# Side-chain swaps in a minibinder against a bacterial DUF308 protein

A tryptophan sits among leucine, isoleucine and valine side chains on a helix near the C-terminus of the target, a bacterial DUF308 domain-containing protein. A 73-residue minibinder was modelled against this surface. All structures and binding changes described here were computational predictions, and none was observed experimentally.

Target: MTTPPRVAWLKSYYAIRAAFSVVWVTAVLTLSDMPAVLHLLLLLYPLWDAGANAVDAHRNGGFARNPSQALNTAVSIAMAIAVALTLRHSLNAVLAAYGVWATLTGVLQLATGVRRRKISNGQWPMILSGAQSTVAGLMFFKQAHAPEVPDMSVIAYYSAFGAVYFLISALWLTVAEARTRD

Starting binder: SRRRRRERRILRRIIKRMIRIFKIIARILKRKYRKAKKKKGKGSSKKAERLSVEIFFVTAIIKLLKKLLKMVD

Here is the predicted structure of the unmutated complex.
């Protein structure tokens, strides 16, 4: 029995997203003292997320058949616009936008993971990732309203956890696939 | 089959290596947390708060990986 094309795509998809996250995190942590580069990196992340969700949807029958990817694409585009606008004001405003985005997507992902746990196994990485995104988003929002200029490396540390969750998700699919062949 | 046993050994090895790596990370974070708690100041207190959240989620990742290791068995 061979690996279904959808499962093979998901393993590659998660690996590619993890690789991007590692590069992005490294760039933020090493180049963040160059304002132009930092601003580009802060815009790049939601644009990448929008593109990745759109490609995933396209490979699986388009947005009409993939409403979750359509929603994620739209939210990520809106986030890119929000980042572009808030960069004109302050890094506090950008961190607040990231806080709202992380909280919203975290709650949605947590709710989805919990609901799907009743239907299928293997949703635990999604649940943990959603919980962490929600907590991180609330912490970003709180820090954004503090009087000091935020250290934007907190987003990089959070994104590193995202990379770990993508890798664990790929590994979880591999283990589940092996058990199905048994 | 022989292929299935080999795949299980490889997966178990990978998961165990990941658990070891995250245990090292947790130890480093706990050391940084203890240093931040000993120093006084609002900046040090904020750092300790962030570290405690990071330690919590790294510990949760280790638990998730241990659950995954049991699934391979």
């Amino acid at each position: 029995m061979t690996t279904p094309p959808r499962v093979a795509w998901l393993k590659s998809y998660y690996a590619i997203r993890a690789a991007f996250s590692v590069v992005w995190v490294t760039a933020v942590l090493t180049l963040s003292d160059m304002p132009a580069v930092l601003h580009l990196l802060l815009l790049l992340y939601p644009l990448w997320d929008a593109g990745a969700n759109a490609v995933d949807a396209h490979r699986n029958g388009g947005f009409a058949r993939n409403p979750s990817q359509a929603l994620n694409t739209a939210v990520s585009i809106a986030m890119a616009i929000a980042v572009a606008l808030t960069l004109r004001h302050s890094l506090n405003a950008v961190l607040a936008a990231y806080g709202v985005w992380a909280t919203l997507t975290g709650v949605l992902q947590l709710a989805t993971g919990v609901r799907r746990r009743k239907i299928s196994n293997g949703q635990w990485p999604m649940i943990l990732s959603g919980a962490q995104s929600t907590v991180a988003g609330l912490m970003f929002f709180k820090q954004a309203h503090a009087p000091e200029v935020p250290d934007m490396s907190v987003i990089a540390y959070y994104s590193a956890f995202g990379a770990v969750y993508f890798l664990i998700s790929a590994l979880w699919l591999t283990v589940a696939e092996a058990r199905t062949r048994d | 089959s022989r292929r299935r046993r080999r795949e299980r050994r490889i997966l178990r090895r990978i998961i165990k290596r990941m658990i070891r790596i995250f245990k090292i990370i947790a130890r480093i974070l706990k050391r940084k947390y203890r240093k931040a708690k000993k120093k006084k100041g609002k900046g040090s207190s904020k750092k300790a708060e962030r570290l405690s959240v990071e330690i919590f989620f790294v510990t949760a990742i280790i638990k998730l990986l241990k659950k995954l290791l049991k699934m391979v068995d």

Below, positions 1–73 belong to the binder and those above 120 to the target. Initially, the binder's second helix ran from M139 past F161 to the tryptophan, W172, while its first helix reached R181 and D182. Each step was made on, and compared with, the best design so far.

## Step 1: R4S/V53I

R4S/V53I raised predicted affinity and was carried forward. In the first helix, S4 replaced arginine's salt bridge to D182 with a hydrogen bond and lost the bond to the R181 backbone. In the second, I53 only grazed V135 and M139, where valine had rested. L11 gained contact with V175, but these mixed changes did not clearly explain the improvement.

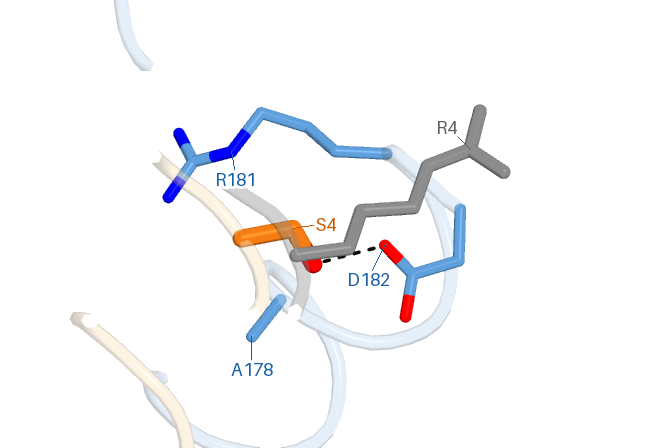
R4S near target A178, R181 and D182, with the old side chain gray, the new one orange and target residues blue. In every panel, a dashed line is a polar contact in that particular model; the description keeps to bonds found in a majority of the models.

## Step 2: V72A/D73N

Predicted affinity was essentially unchanged by V72A/D73N, and the pair was not kept. Alanine still reached V175, suggesting that a methyl group sufficed there. The terminal residue 73 had no stable target contact in either form.

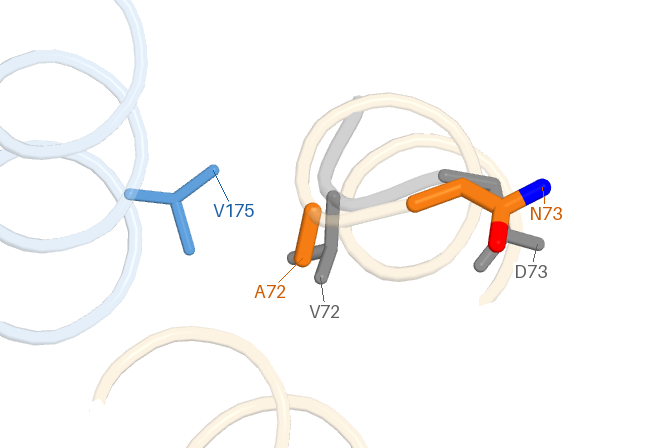
V72A/D73N with target V175.

## Step 3: R3E/L68F

With R3E/L68F, predicted affinity was far lower and the binder could not be placed reliably. R3 had made no lasting contact, whereas L68 had nestled against L171, W172 and V175. A rigid ring may have fitted that spot poorly, although the charge reversal could also have contributed.

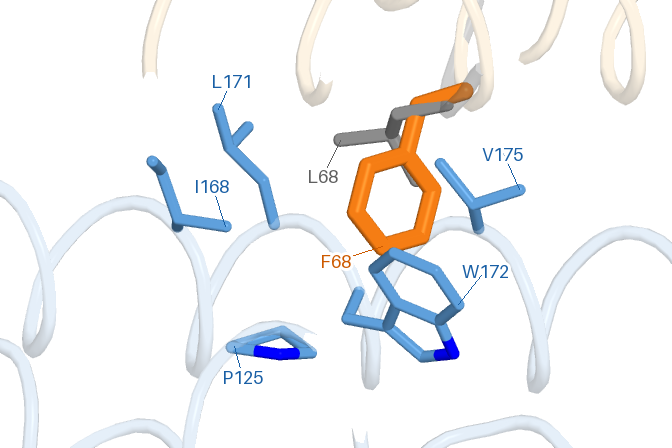
L68F, laid onto the earlier design's pose, with target P125, I168, L171, W172 and V175.

## Step 4: I14M/L65A

I14M/L65A lowered predicted affinity sharply, leaving the binding mode uncertain. I14 had only brushed L171, while L65 had covered I168. Alanine probably removed useful hydrophobic surface, but its effect was not isolated.

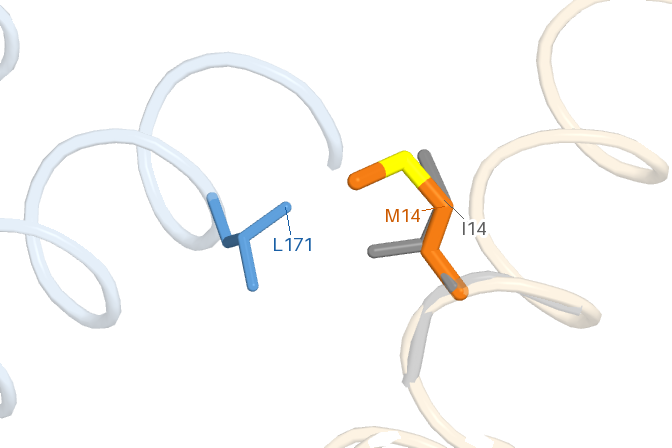
I14M, laid onto the earlier design's pose, beside target L171.

## Step 5: S4A/L68P

Predicted affinity was much lower for S4A/L68P, which yielded no dependable complex. Alanine lacked the hydroxyl that had bonded to D182. Proline, unable to donate a backbone hydrogen bond, probably disturbed the helix where L68 had met W172.

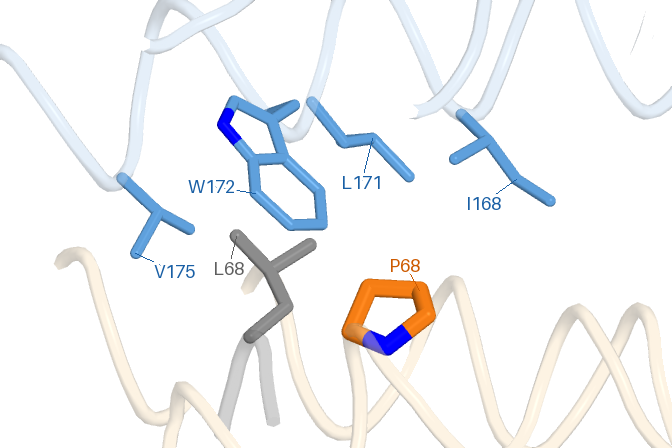
L68P with target I168, L171, W172 and V175.

## Step 6: K46R/R50Q/E54M/M71E

K46R/R50Q/E54M/M71E gave far higher predicted affinity and became the best design so far. Positions 46 and 54 had lacked steady contacts. Now R46 lay against Q143 and formed a salt bridge with E148, and M54 offered a flexible, nonpolar chain to the F161 ring. Q50 retained contact with M139 and added a hydrogen bond to Q143.

E71 traded methionine's contacts with W172 and V175 for a salt bridge and a backbone hydrogen bond to R179. Elsewhere, E49 paired with K142 and K67 met W124. Better charge matching at both ends of the helix plausibly helped, but no single swap could be credited.

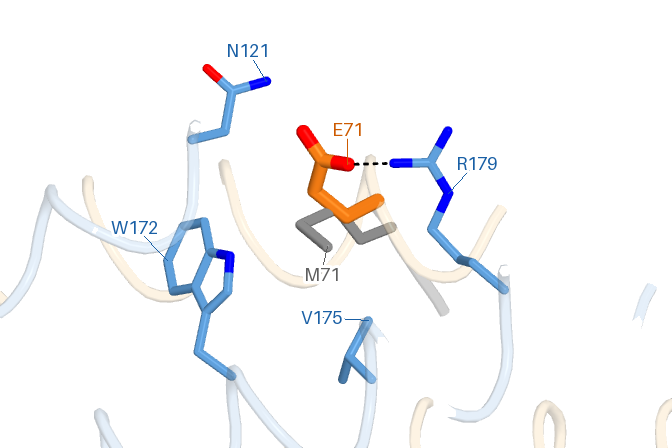
M71E with target N121, W172, V175 and R179.

## Step 7: S1H/L68I

S1H/L68I had lower predicted affinity and was dropped. H1 lost serine's faint contact with D182. I68 still touched L171 and W172 but no longer V175, suggesting that branching nearer the backbone suited this spot less well.

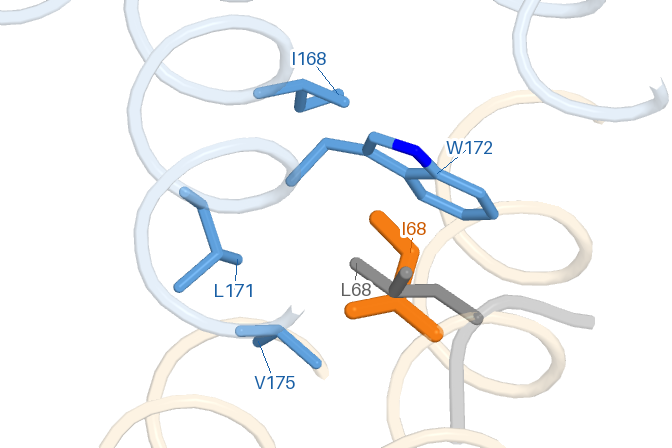
L68I with target I168, L171, W172 and V175.

## Step 8: F57K/L64F

A large fall in predicted affinity followed F57K/L64F, and no trustworthy placement emerged. F57 had lain across L128, A131, Q132 and V135, and L64 among W124, P125, I168 and W172. Lysine may have brought charge into a largely nonpolar patch, while phenylalanine may have crowded the tryptophans.

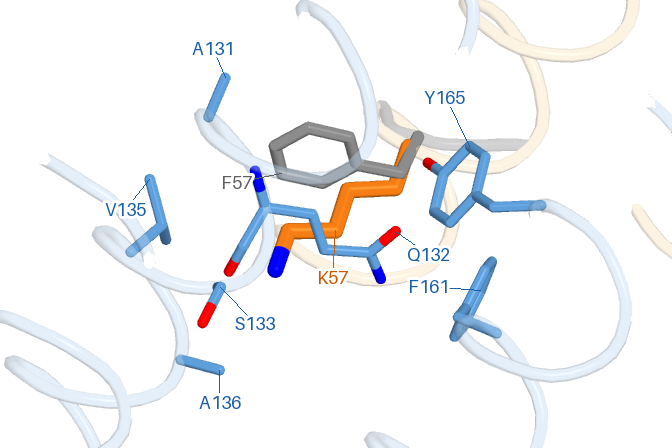
F57K, laid onto the earlier design's pose, with target A131, Q132, S133, V135, A136, F161 and Y165.

## Step 9: L11Q/E49G/F57Y/E71H

Predicted affinity was far lower with L11Q/E49G/F57Y/E71H, whose position on the target was unresolved. The swaps removed the acidic partners of K142 and R179, made the residue facing T174 and V175 polar, and added a hydroxyl to the ring at 57. Any of these could have been costly.

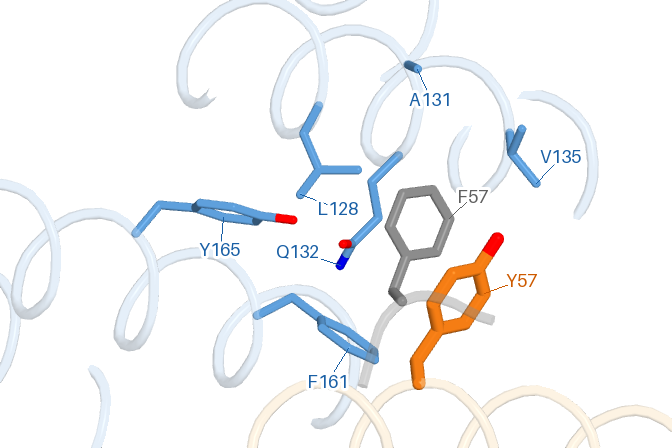
F57Y with target L128, A131, Q132, V135, F161 and Y165.

## Step 10: R46K/M54W/L64Y/L68W

R46K/M54W/L64Y/L68W also lowered predicted affinity greatly, with no reliable docking. Lysine preserved the charge that had paired with E148. The other swaps put large rings where aliphatic chains had met F161 and W172, making crowding a plausible cause.

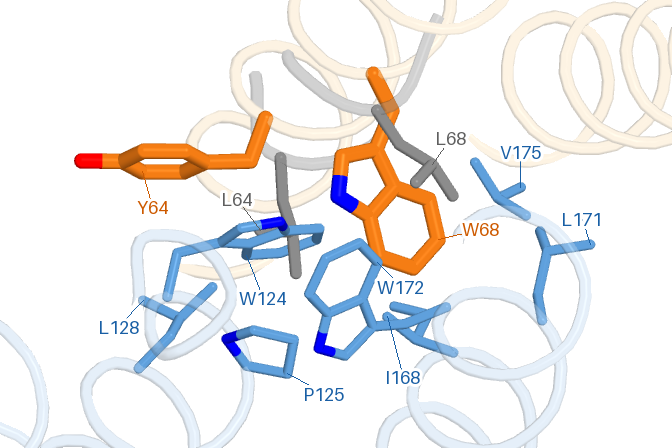
L68W/L64Y with target W124, P125, L128, I168, L171, W172 and V175.

## Step 11: I15K/M54L/L65F/L68F

For I15K/M54L/L65F/L68F, predicted affinity was much lower and the complex poorly defined. Lysine introduced charge where I15 had touched the nonpolar L171. The other swaps stayed hydrophobic but reshaped the side chains facing F161, I168 and W172, and their effects could not be separated.

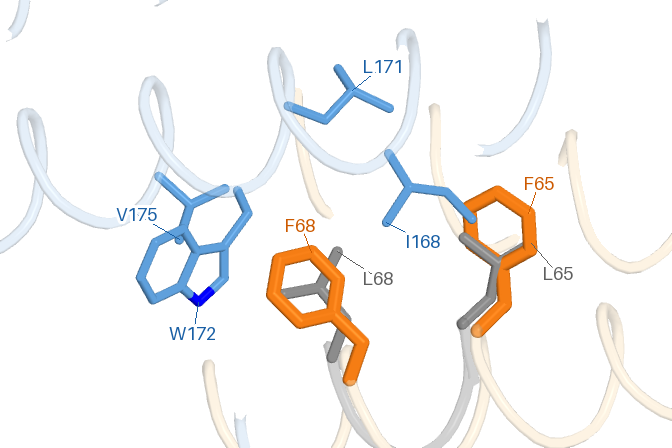
L68F/L65F with target I168, L171, W172 and V175.

## Step 12: F22S/L68Y

F22S/L68Y left predicted affinity far lower. Serine lost the ring's contact with V164. Y68 left L171 and V175, kept W172, and turned toward N121, P125 and I168, hydrogen bonding to the N121 backbone. K67 gained N121 and E71 gained W172, but L64 lost W172 and E71 its backbone bond to R179. The new contacts apparently did not compensate for those displaced.

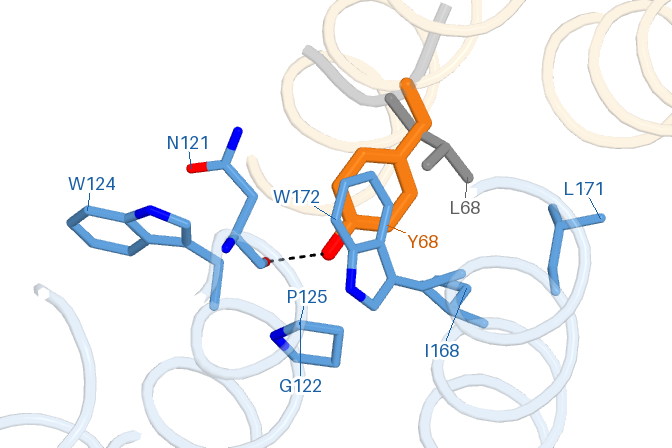
L68Y with target N121, G122, W124, P125, I168, L171 and W172.

## Step 13: S1T/Q50E/L68I/E71G

Predicted affinity dropped steeply with S1T/Q50E/L68I/E71G, and the binder's placement was unreliable. S1 had been marginal, and L68I had already accompanied a decline. Q50E added charge beside M139 and Q143, while glycine removed the salt bridge to R179 and may have loosened the helix.

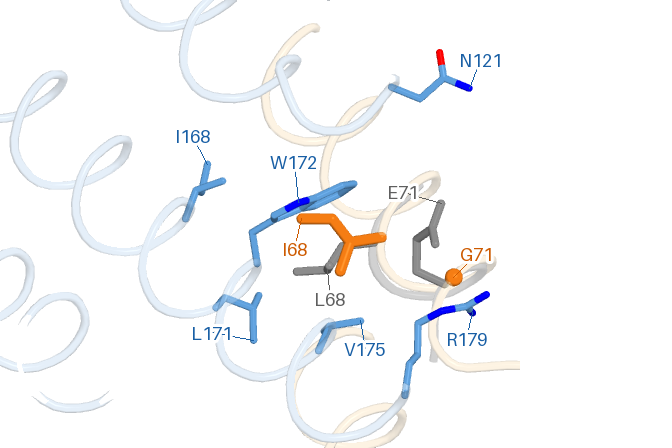
L68I/E71G with target N121, I168, L171, W172, V175 and R179.

## Step 14: I53M/F57Q/L64V/L65I

I53M/F57Q/L64V/L65I gave lower predicted affinity. M53 reached M139 as well as V135, and I65 kept I168. Q57 touched Q132 and F161 and hydrogen bonded to Y165, but abandoned L128, A131 and V135. The shorter V64 held both tryptophans but lost P125 and I168, and Q50 lost its bond to Q143. Reduced nonpolar coverage probably outweighed the gains.

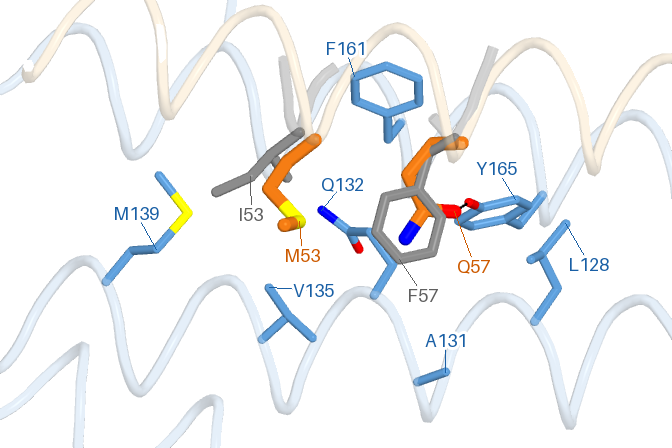
F57Q/I53M with target L128, A131, Q132, V135, M139, F161 and Y165.

## Step 15: F22Y/F57M/L64F/E71L

Far lower predicted affinity resulted from F22Y/F57M/L64F/E71L, with no credible binding mode. The swaps added a hydroxyl near V164, removed the ring over L128 and V135, enlarged the residue between the tryptophans and deleted R179's acidic partner. Hydrophobicity alone appeared insufficient.

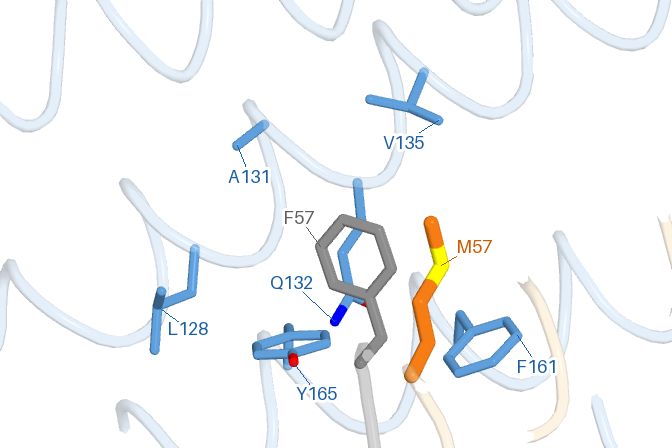
F57M with target L128, A131, Q132, V135, F161 and Y165.

## Step 16: V58T/V72A

Predicted affinity was higher with V58T/V72A, which became the best design so far. T58 only skimmed F161, where valine had made firmer contact, and A72 retained V175. V72A had been part of a neutral pair in step 2, hinting at a role for threonine, but the background differed and the contacts did not explain the gain.

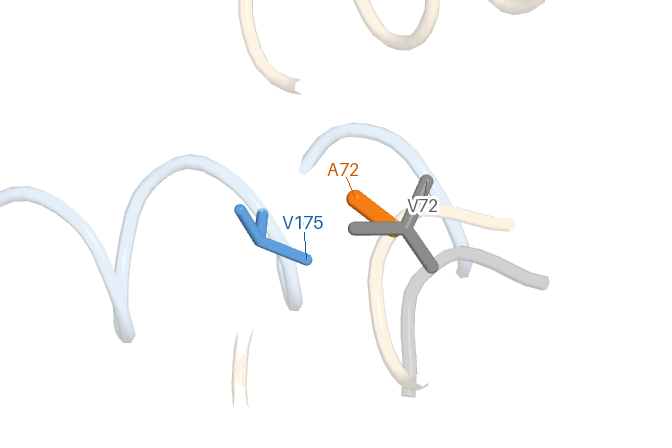
V72A with target V175.

## Step 17: R5F/L65Y

R5F/L65Y left predicted affinity about the same and was not adopted. F5 lost arginine's slight contact with D182. Y65 met I168 as leucine had, suggesting that this position had room for a ring.

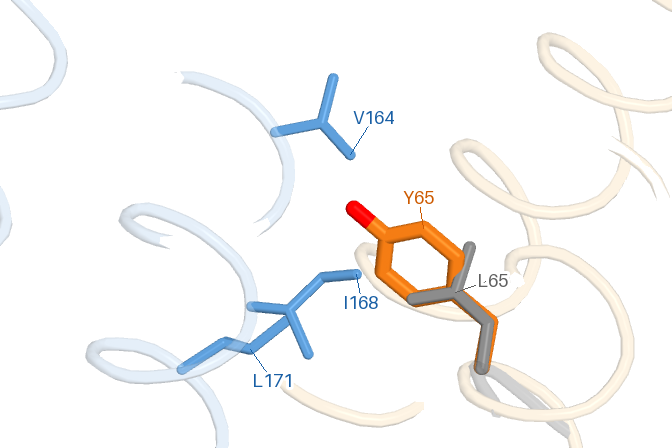
L65Y with target V164, I168 and L171.

## The final design

The best design overall came from step 16 and carried R4S/K46R/R50Q/V53I/E54M/V58T/M71E/V72A. Its predicted affinity was far higher than the starting binder's, and its interface was modelled with confidence.

Final binder: SRRSRRERRILRRIIKRMIRIFKIIARILKRKYRKAKKKKGKGSSRKAEQLSIMIFFTTAIIKLLKKLLKEAD

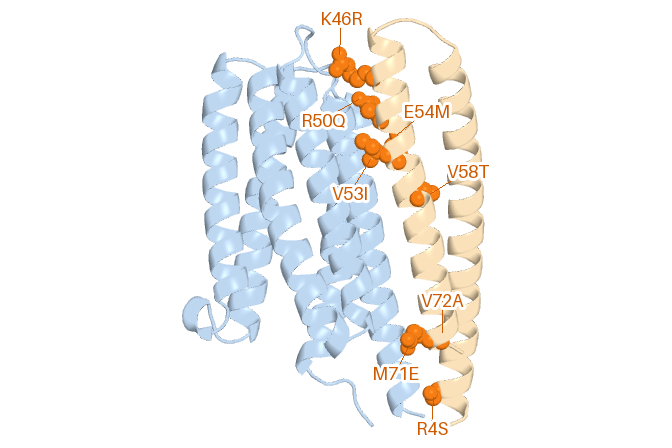
The final complex, with the target pale blue, the binder pale orange and side chains that differ from the start as orange spheres.

## What the target wants from a binder

The predictions favored a closely fitted hydrophobic helix face: phenylalanine at 57 over L128 and V135, leucine at 64 between W124 and W172, and leucine at 68 against L171, W172 and V175. Every variant that altered these had lower predicted affinity, although each also carried other swaps. M54 and I61 covered F161, and L11, I15 and F22 added nonpolar support from the first helix. Position 65 accepted leucine or tyrosine against I168, and alanine sufficed at 72.

Around this core, the predictions favored complementary charges: R46 with E148, E49 with K142, E71 with R179, E7 with R181 and R8 with D182. Small or neutral polar side chains served at 4 and 50. The models argued against rings at 64 or 68, proline in the binding helix, charged or polar replacements for the main hydrophobic residues, and loss of the acid at 71.